Researcher: The site on this plasmid stabilization protein from the DPANN group mixes acidic side chains, several lysines and nonpolar patches. How does an antibody Fv cover the greasy parts without burying charges unpaired?

The target: MYEIFLQPPAEHFIKNLIKEKQKKILDKIEELSENPQKGHELLGRLKGLRSLRIDTYRVIYKIKSAKLIVYVLSVGNRGNVYSKNIQNP

The starting Fv: VH: EVQLQQSGAELVKPGASVKLSCTSSGFDFTEVPIQWVKQRPEEGLEWIGRIAPKFLYIKYDPKFQGKATITVDTSSNTAYLQLNSLTSEDTALYYCTRGRDGRNYTFAYWGQGTLVTVSA VL: DIQMTQSPASLSASVGETVTITCRASGNINNRVSWFQQKQGKSPQLLVYSASNLVDGVPSRFSGSGSGTQYSLKINSLQPEDFGTYYCQHYSTNLVTFGGGTKLEIK

Predicted complex (target, then binder):
Amino acid sequence: MYEIFLQPPAEHFIKNLIKEKQKKILDKIEELSENPQKGHELLGRLKGLRSLRIDTYRVIYKIKSAKLIVYVLSVGNRGNVYSKNIQNP
Amino acid sequence: EVQLQQSGAELVKPGASVKLSCTSSGFDFTEVPIQWVKQRPEEGLEWIGRIAPKFLYIKYDPKFQGKATITVDTSSNTAYLQLNSLTSEDTALYYCTRGRDGRNYTFAYWGQGTLVTVSA
Amino acid sequence: DIQMTQSPASLSASVGETVTITCRASGNINNRVSWFQQKQGKSPQLLVYSASNLVDGVPSRFSGSGSGTQYSLKINSLQPEDFGTYYCQHYSTNLVTFGGGTKLEIK
């Protein structure tokens, strides 16, 4: 089972949502602990990252398979999440 | 060093409510979920639920929805378990437990347990 | 929901013997199994996580094994301090389920 680490941009976005939307997003993020490959692979400048779709939201994340870690790098609305500067640790 | 200190034993009447506490020390309170476990005499362990404090993200075993309420006070590094509408079946030892940093699904640290006795 | 069936419910053995405790899951649980020891009057203690990973400080005479739906805890060369009750546990993002326990008594 993968451990999930939310990076500060993802935490900040989720904190600004109402509780109902926070729970929906967190439930879907937690599914990555058992199935980290659930999101689709990204291309171009975001190659090596994945996107999980939740209604109109997108979760940008990276799998560290050797360490059994998922880094959640960013959460945002589908219209602008891919245009952000995403720090890839 | 991680330590979990639980509140003292409770003797309560049927139909009442009780609120148990579990105070953490030794690492960042908000980074690891707090889990609650019930153990009745002569019976095994039952998971009640957990809370991840950062977003107040709570999950319950369905058997305890409505019976149990889990909350936290991050300013005091304390988690709470409230049990409602107590019956003799709620007489048990109640533990809080937490994982280690980076291993949230392991029950590595346990409190000493709080005995709740429900008696007429 | 996943059910965990632990066997045997009780076990008597002599110091120096080797014992095996088993847990069967109602479906594949992908090594998401922990093992606990509880001595009388004490809190449970984690022995093994992820089916086979021994916790630092636990004696090497303890070992976990298994895959899919069947998992085991083996105790080689029993010592007097090993008596107590042993529990298996399945964990997931939604639920945590304990086996019924195995009471180990030393003859």
């Amino acid at each position: 089972m993968y451990e999930i680490f939310l990076q500060p941009p993802a935490e900040h976005f989720i904190k600004n949502l109402i509780k109902e939307k926070q729970k929906k997003i967190l439930d879907k993020i937690e599914e990555l602990s058992e199935n980290p490959q659930k999101g689709h692979e990204l291309l171009g400048r975001l190659k090596g990252l994945r996107s999980l779709r939740i209604d109109t939201y997108r979760v940008i994340y990276k799998i560290k398979s050797a360490k059994l870690i998922v880094y959640v790098l960013s959460v945002g609305n589908r219209g602008n999440v891919y245009s952000k500067n995403i720090q890839n640790p | 060093e991680v330590q979990l200190q639980q509140s003292g034993a409770e003797l309560v009447k049927p139909g009442a409510s009780v609120k148990l506490s579990c105070t953490s020390s030794g690492f960042d309170f908000t980074e690891v979920p707090i889990q609650w476990v019930k153990q009745r005499p002569e019976e095994g362990l039952e998971w009640i639920g957990r809370i991840a404090p950062k977003f107040l993200y709570i999950k319950y075993d369905p058997k305890f929805q409505g019976k149990a309420t889990i909350t936290v006070d991050t300013s005091s590094n304390t988690a709470y378990l409230q049990l409602n509408s107590l019956t003799s079946e709620d007489t048990a030892l109640y533990y809080c437990t937490r994982g280690r940093d980076g291993r949230n699904y392991t029950f590595a640290y346990w409190g000493q347990g709080t005995l709740v006795t429900v008696s007429a | 929901d996943i059910q965990m069936t632990q066997s045997p419910a009780s076990l008597s053995a002599s110091v120096g013997e080797t014992v095996t405790i088993t847990c069967r899951a109602s479906g594949n649980i992908n090594n998401r199994v922990s093992w606990f020891q509880q001595k009388q009057g004490k809190s449970p203690q984690l022995l093994v996580y992820s089916a086979s990973n021994l916790v630092d400080g636990v004696p090497s005479r303890f070992s976990g094994s298994g895959s899919g739906t069947q998992y085991s805890l083996k105790i080689n060369s029993l010592q007097p301090e090993d008596f107590g009750t042993y529990y298996c546990q399945h964990y997931s993002t939604n639920l945590v389920t304990f086996g019924g326990g195995t009471k180990l008594e030393i003859k």

Modeller: All structures and outcomes here come from computation, not from measured binding. Numbering runs sequentially along each chain, and residues given without a chain name are the target's. At the start, heavy-chain F55 in CDR-H2 lies against target L6, E11, I14, K15 and L26, while heavy-chain Y57 hydrogen-bonds to D27 and E30. Heavy-chain R50 and K59 form salt bridges with target E30, as heavy-chain K54 does with E11. CDR-H3 and the light chain gather around target M1.

Researcher: What does heavy-chain N104S do in the first round?

Modeller: Predicted affinity rises, and this becomes the current lead. In CDR-H3, serine keeps asparagine's hydrogen bonds to target E3 but no longer packs against it. A smaller polar group may fit more easily, though the contacts don't explain the gain.

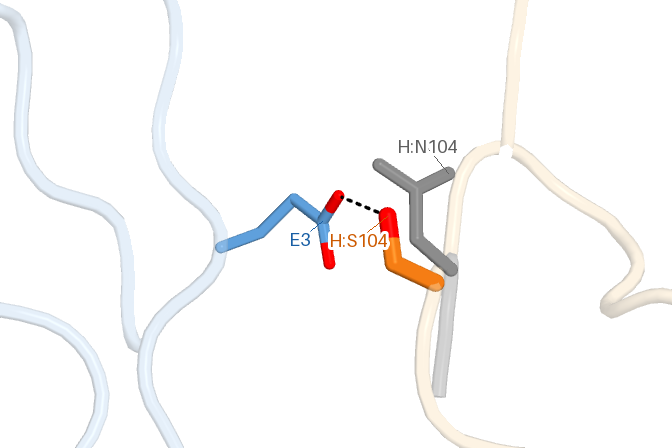
Heavy-chain N104S beside target E3, with the old side chain gray, the new one orange and target residues blue. Throughout, dashed lines are the polar contacts of just the one model drawn; only those that persist from model to model count as bonds in the text.

Researcher: And heavy-chain T106I + light-chain R32W on top of that?

Modeller: The pair ranks better, and both mutations carry forward. In CDR-L1, tryptophan gives up the salt bridge that arginine makes with target E34 in the previous lead, but still rests against M1 and E34. Its broad ring may suit methionine. Heavy-chain 106 has no steady contact either way, but its share cannot be separated.

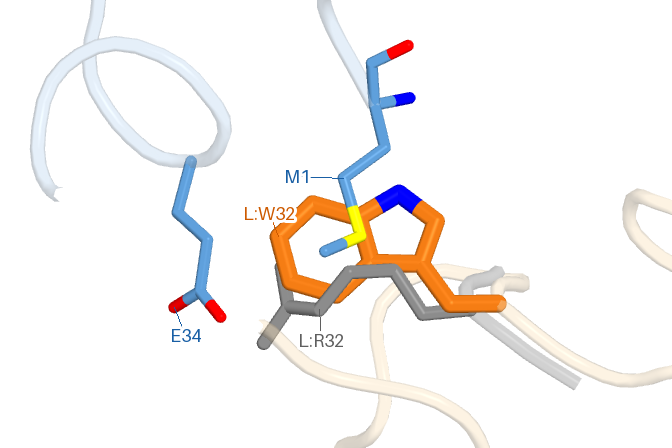
Light-chain R32W with target M1 and E34.

Researcher: What about heavy-chain K54G + light-chain S92D?

Modeller: Predicted affinity is far lower, so the current lead stays. The variant cannot be placed reliably. Glycine removes the charge paired with target E11, and aspartate adds an acid near E34; either could be responsible.

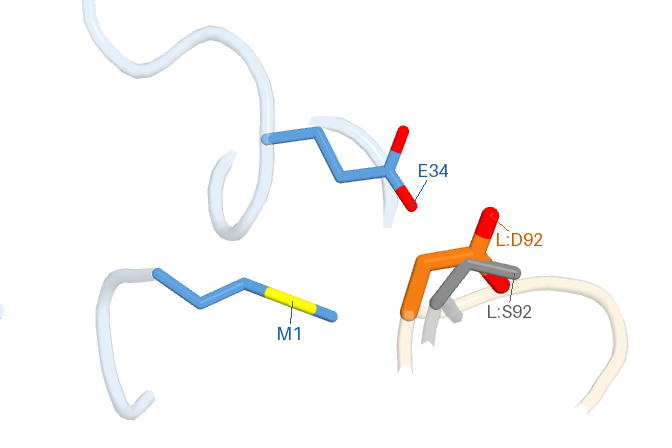
Light-chain S92D, laid onto the earlier pose, with target M1 and E34.

Researcher: Heavy-chain Y57M + light-chain T93S?

Modeller: The modelled interaction gets much weaker. Methionine touches target K23 and L26 but lacks tyrosine's hydrogen bonds to D27 and E30. Serine, in CDR-L3, keeps the backbone bond to E34 while losing threonine's other bond there and its packing on E30. Both plausibly leave the acids less well partnered.

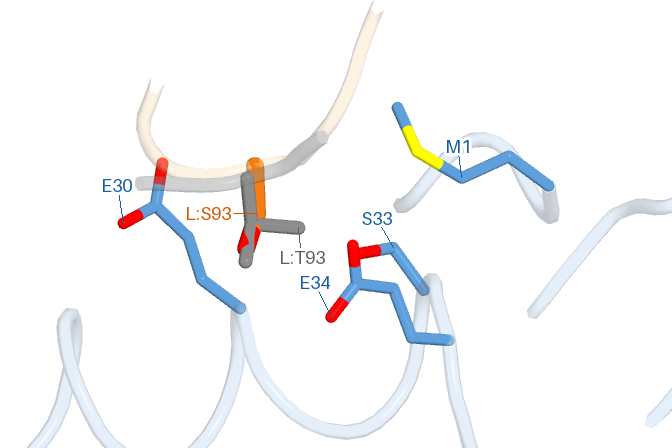
Light-chain T93S with target M1, E30, S33 and E34.

Researcher: How does light-chain W32Y fare?

Modeller: It ranks far worse. Tyrosine keeps target M1 but trades E34 for L68. Light-chain Y91 loses M1 and light-chain T93 loses E30, although light-chain N94 gains contacts. Tryptophan's larger ring seems to support the neighbouring packing.

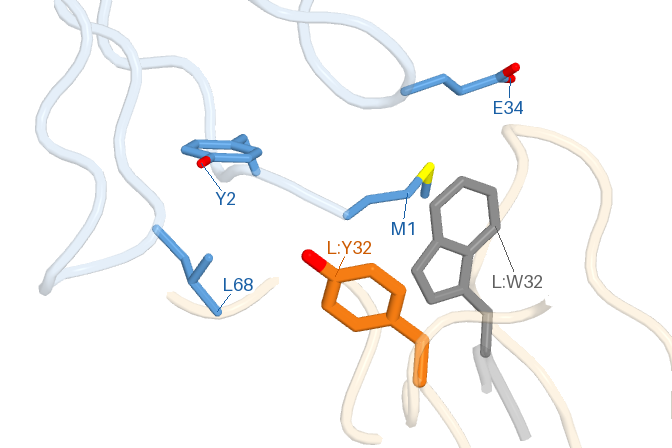
Light-chain W32Y with target M1, Y2, E34 and L68.

Researcher: What happens with heavy-chain F55D + Y57N?

Modeller: Predicted affinity falls steeply, and no dependable pose emerges. Both rings covering target L26 give way to short polar groups. A carboxylate would probably be costly to bury beside L6 and I14, with acidic E11 nearby.

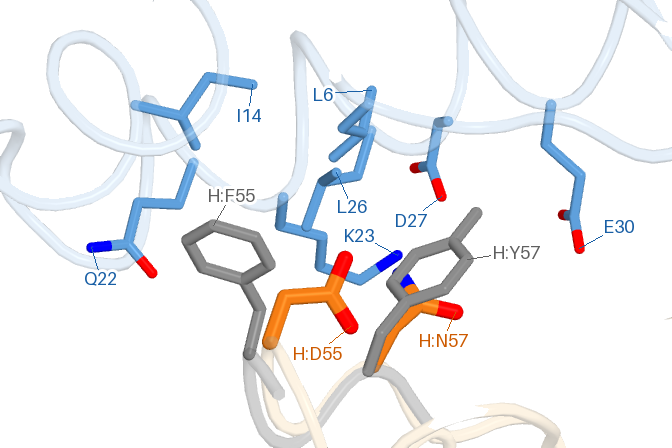
Heavy-chain F55D + Y57N, laid onto the earlier pose, with target L6, I14, L26, D27 and E30 among the residues drawn.

Researcher: And heavy-chain V32I + Y105H?

Modeller: Predicted affinity is about unchanged, and neither is kept. The CDR-H1 residue makes no steady contact before or after. Histidine retains target M1 but drops tyrosine's hydrogen bond to E30, suggesting that this bond is dispensable.

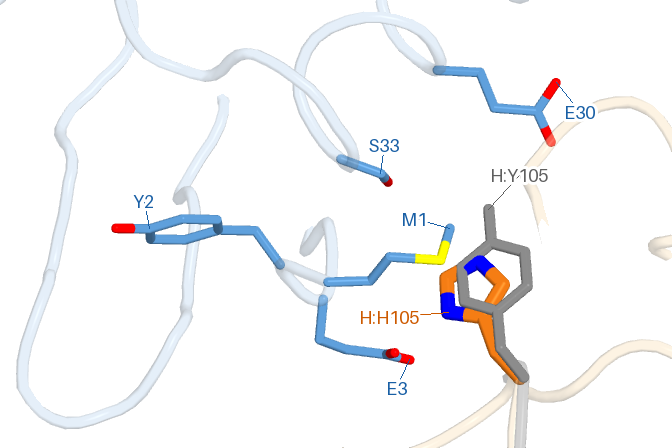
Heavy-chain Y105H with target M1, Y2, E3, E30 and S33.

Researcher: What of heavy-chain R50K + F55H + Y57H + light-chain T93K?

Modeller: The predicted effect is strongly negative. The lysines form salt bridges with target E30 and E34, yet histidine at heavy-chain 55 loses I14, K15 and L26, and the other histidine loses the hydrogen bond to E30. Charge pairing may not compensate for lost nonpolar coverage, though no mutation is isolated.

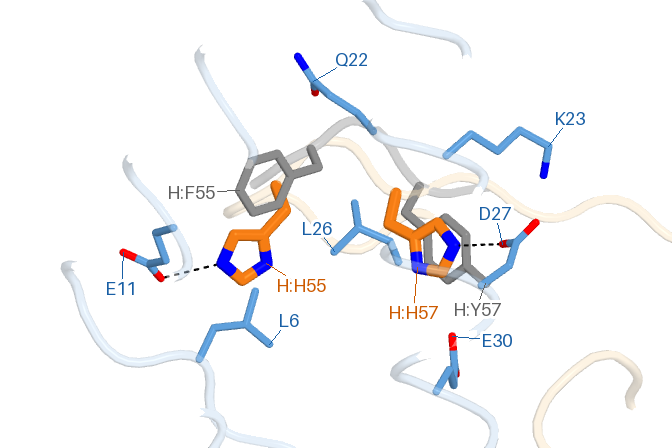
Heavy-chain F55H + Y57H with target residues including L6, E11, L26, D27 and E30.

Researcher: Heavy-chain K54F + G102N + Y105G + light-chain T93D?

Modeller: This ranks far worse, with no trustworthy arrangement of the complex. It removes the partner of target E11 and a ring against M1, and puts an acid beside E30 and E34, where repulsion is likely.

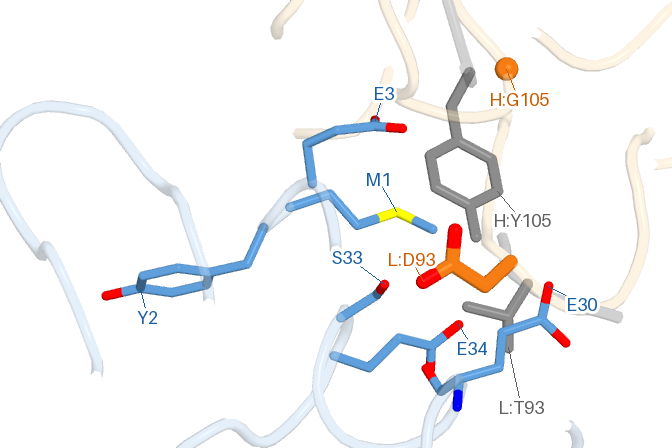
Light-chain T93D + heavy-chain Y105G, laid onto the earlier pose, with target residues including M1, E30 and E34.

Researcher: What does heavy-chain R50T do?

Modeller: Predicted affinity falls sharply. Arginine forms a salt bridge with target E30, which short, neutral threonine cannot reproduce. The new pose is uncertain, but this single mutation suggests that the bridge helps anchor the interface.

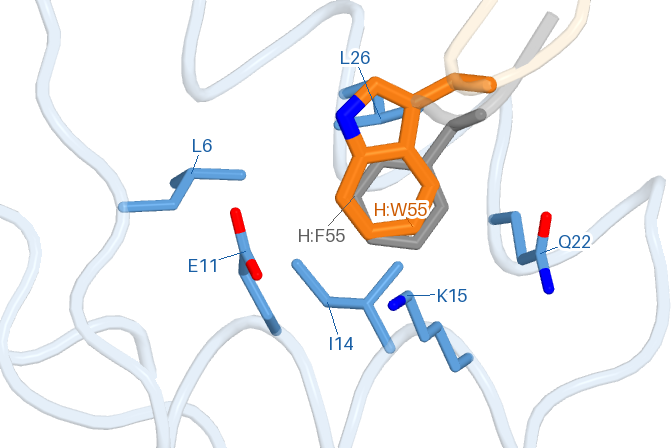
Heavy-chain F55W with target L6, E11, I14, K15, Q22 and L26.

Researcher: Before that R50T round, in the actual order, comes heavy-chain F55W + G102H + Y105H + light-chain Y91F, made on the same lead. How does it fare?

Modeller: The modelled interaction gets much weaker. The swapped rings keep their packing partners, and histidine at heavy-chain 102 settles against target F5. Heavy-chain R103 trades bonds to the backbone of target K67 and L68 for a salt bridge with E3, and heavy-chain S104 loses its backbone bond to E3. CDR-H3 may shift, but the contacts identify no clear cause.

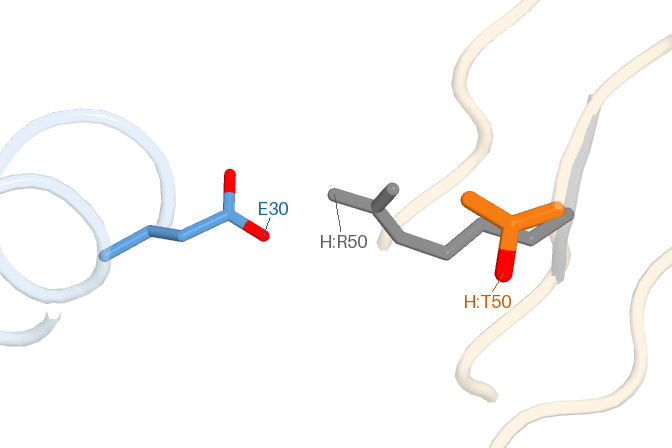
Heavy-chain R50T, laid onto the earlier pose, with target E30.

Researcher: How about heavy-chain A52L + I58T + R103K + light-chain N30R?

Modeller: Predicted affinity is higher, and all four join the current lead. Two previously unengaged positions reach the target: heavy-chain T58 makes a backbone hydrogen bond to K23, and light-chain R30 bonds to the backbone of E34. Heavy-chain F55 also regains a backbone bond to K19. Heavy-chain L52 has no steady contact, while heavy-chain K103 releases target K67 and L68 and only grazes E3. The new bonds may help, but the credit belongs to the set.

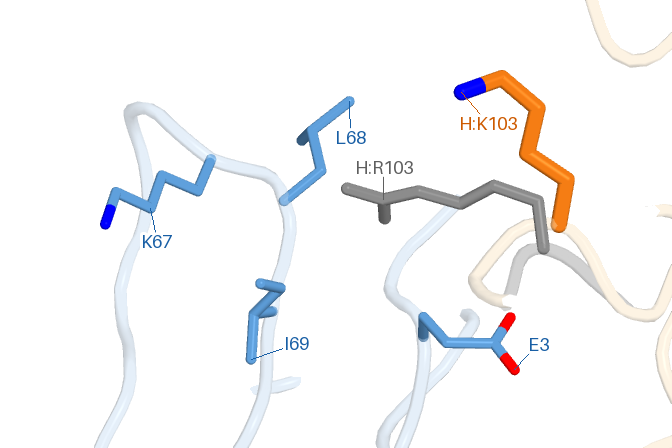
Heavy-chain R103K with target E3, K67, L68 and I69.

Researcher: And light-chain W32M?

Modeller: It ranks worse. Like tyrosine earlier, methionine touches target M1 and L68 instead of M1 and E34. Heavy-chain D101 also comes close to like-charged E3. Spanning M1 and E34 may be tryptophan's advantage over these two.

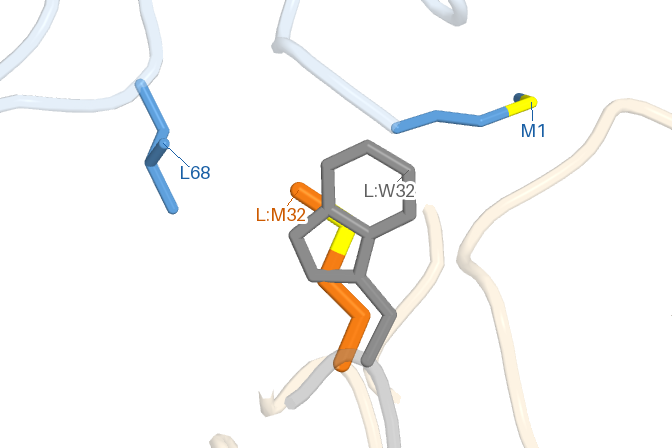
Light-chain W32M with target M1 and L68, the old binder laid onto the new pose.

Researcher: Heavy-chain Y57D + light-chain W32R?

Modeller: Predicted affinity is much lower, and the binding geometry is unresolved. Aspartate would face target D27 and E30 with a like charge where tyrosine offers hydrogen bonds, and the ring over M1 disappears too.

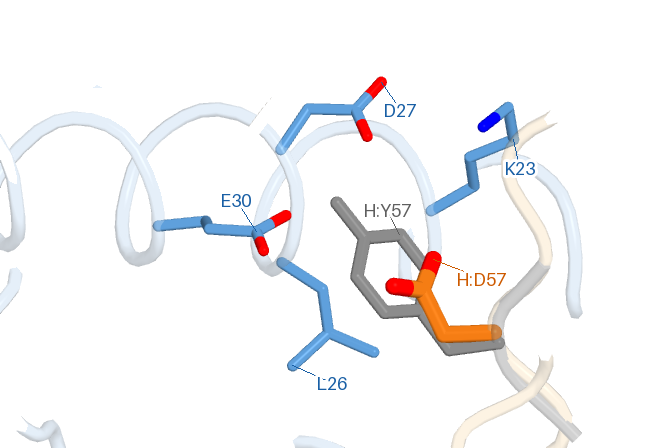
Heavy-chain Y57D, laid onto the earlier pose, with target K23, L26, D27 and E30.

Researcher: What comes of heavy-chain Y57L + G102L + S104W + light-chain R30K?

Modeller: The predicted effect is large and negative. Leucine at heavy-chain 57 contacts target Q22 and K23, abandoning L26, D27 and E30. Tryptophan lies against E30 without serine's bonds to E3, and lysine loses arginine's bond to E34. New packing by heavy-chain L102 on E3 and F5, and new salt bridges elsewhere, apparently don't compensate.

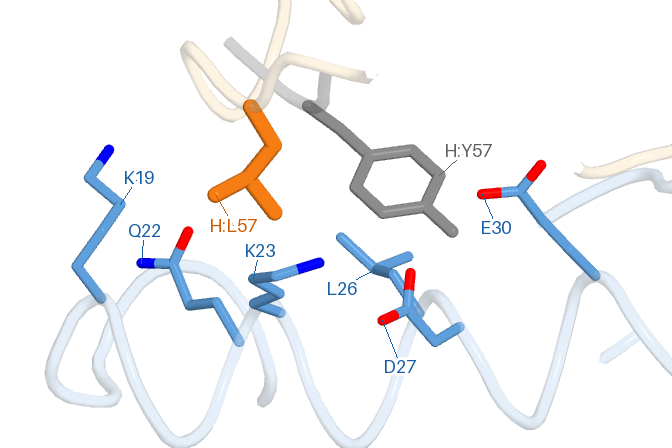
Heavy-chain Y57L with target K19, Q22, K23, L26, D27 and E30.

Researcher: Heavy-chain G102N by itself?

Modeller: It ranks about the same and isn't kept. Asparagine, like glycine, only brushes target E3 and F5, so it probably doesn't account for the earlier drop in combination.

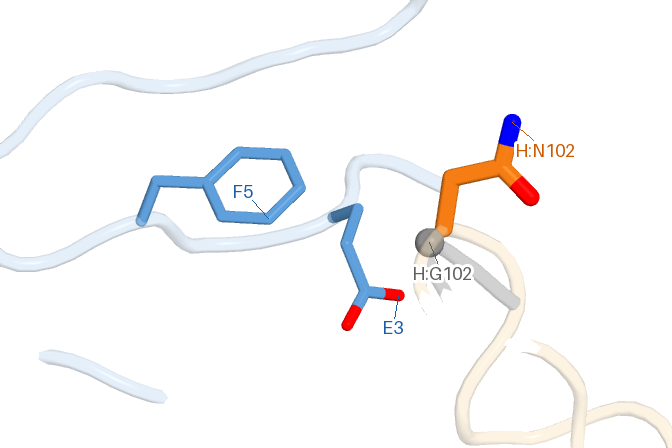
Heavy-chain G102N with target E3 and F5.

Researcher: What about light-chain R30H?

Modeller: The predicted effect is neutral, so arginine stays. Histidine loses the bond to the backbone of target E34, which therefore seems to contribute little alone.

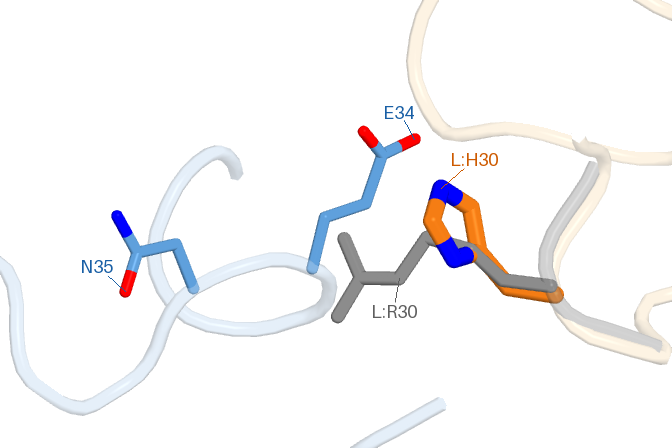
Light-chain R30H with target E34 and N35.

Researcher: And heavy-chain T58N?

Modeller: Predicted affinity holds roughly steady, and threonine remains. The backbone bond to target K23 fades to a glancing contact, so it too appears dispensable.

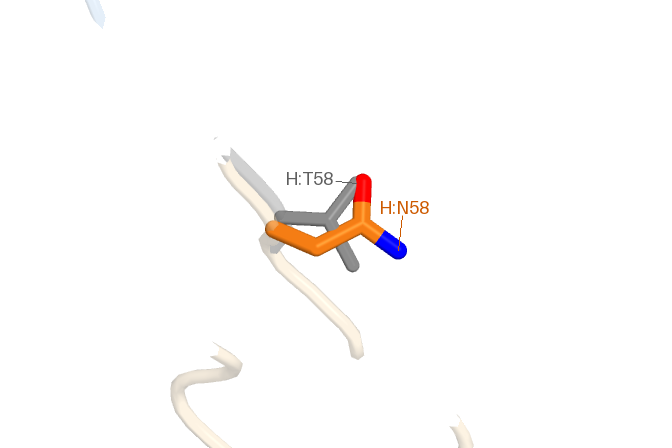
Heavy-chain T58N, with no target residue near enough to draw.

Researcher: Which design ranks best overall?

Modeller: The one carrying heavy-chain A52L + I58T + R103K + N104S + T106I and light-chain N30R + R32W. Its predicted affinity is far higher than the start's, and its interface is confidently modelled.

Its sequence: VH: EVQLQQSGAELVKPGASVKLSCTSSGFDFTEVPIQWVKQRPEEGLEWIGRILPKFLYTKYDPKFQGKATITVDTSSNTAYLQLNSLTSEDTALYYCTRGRDGKSYIFAYWGQGTLVTVSA VL: DIQMTQSPASLSASVGETVTITCRASGNIRNWVSWFQQKQGKSPQLLVYSASNLVDGVPSRFSGSGSGTQYSLKINSLQPEDFGTYYCQHYSTNLVTFGGGTKLEIK

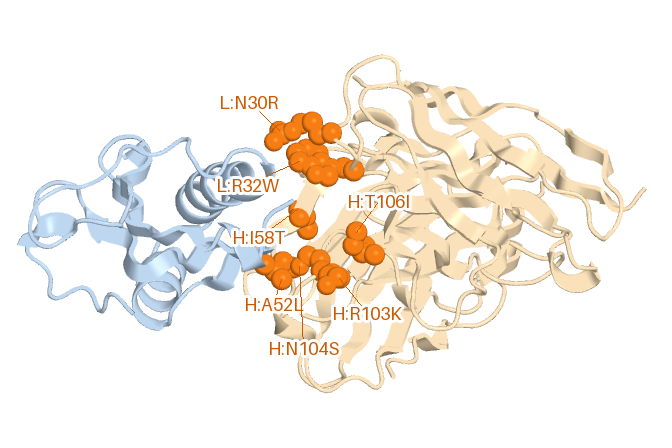
The whole final complex, target pale blue and binder pale orange, with side chains that differ from the start as orange spheres.

Researcher: So what does this target want from a binder?

Modeller: The predictions favor a long positive side chain at heavy-chain 50, here arginine, paired with target E30, and tryptophan at light-chain 32 across M1 and E34. Single mutations support both.

On evidence from combined mutations, they also favor heavy-chain F55 on the nonpolar patch of L6, I14 and L26, heavy-chain Y57 bonding to D27 and E30, heavy-chain K54 beside E11, and light-chain T93 against E34. Small, polar serine suits heavy-chain 104 next to E3. Heavy-chain 58, 102 and 105 and light-chain 30 each tolerate at least one alternative.

The predictions argue against placing acids opposite target E11, D27, E30 or E34, replacing the CDR-H2 rings with smaller side chains, or counting on extra salt bridges to make up for lost packing and hydrogen bonds.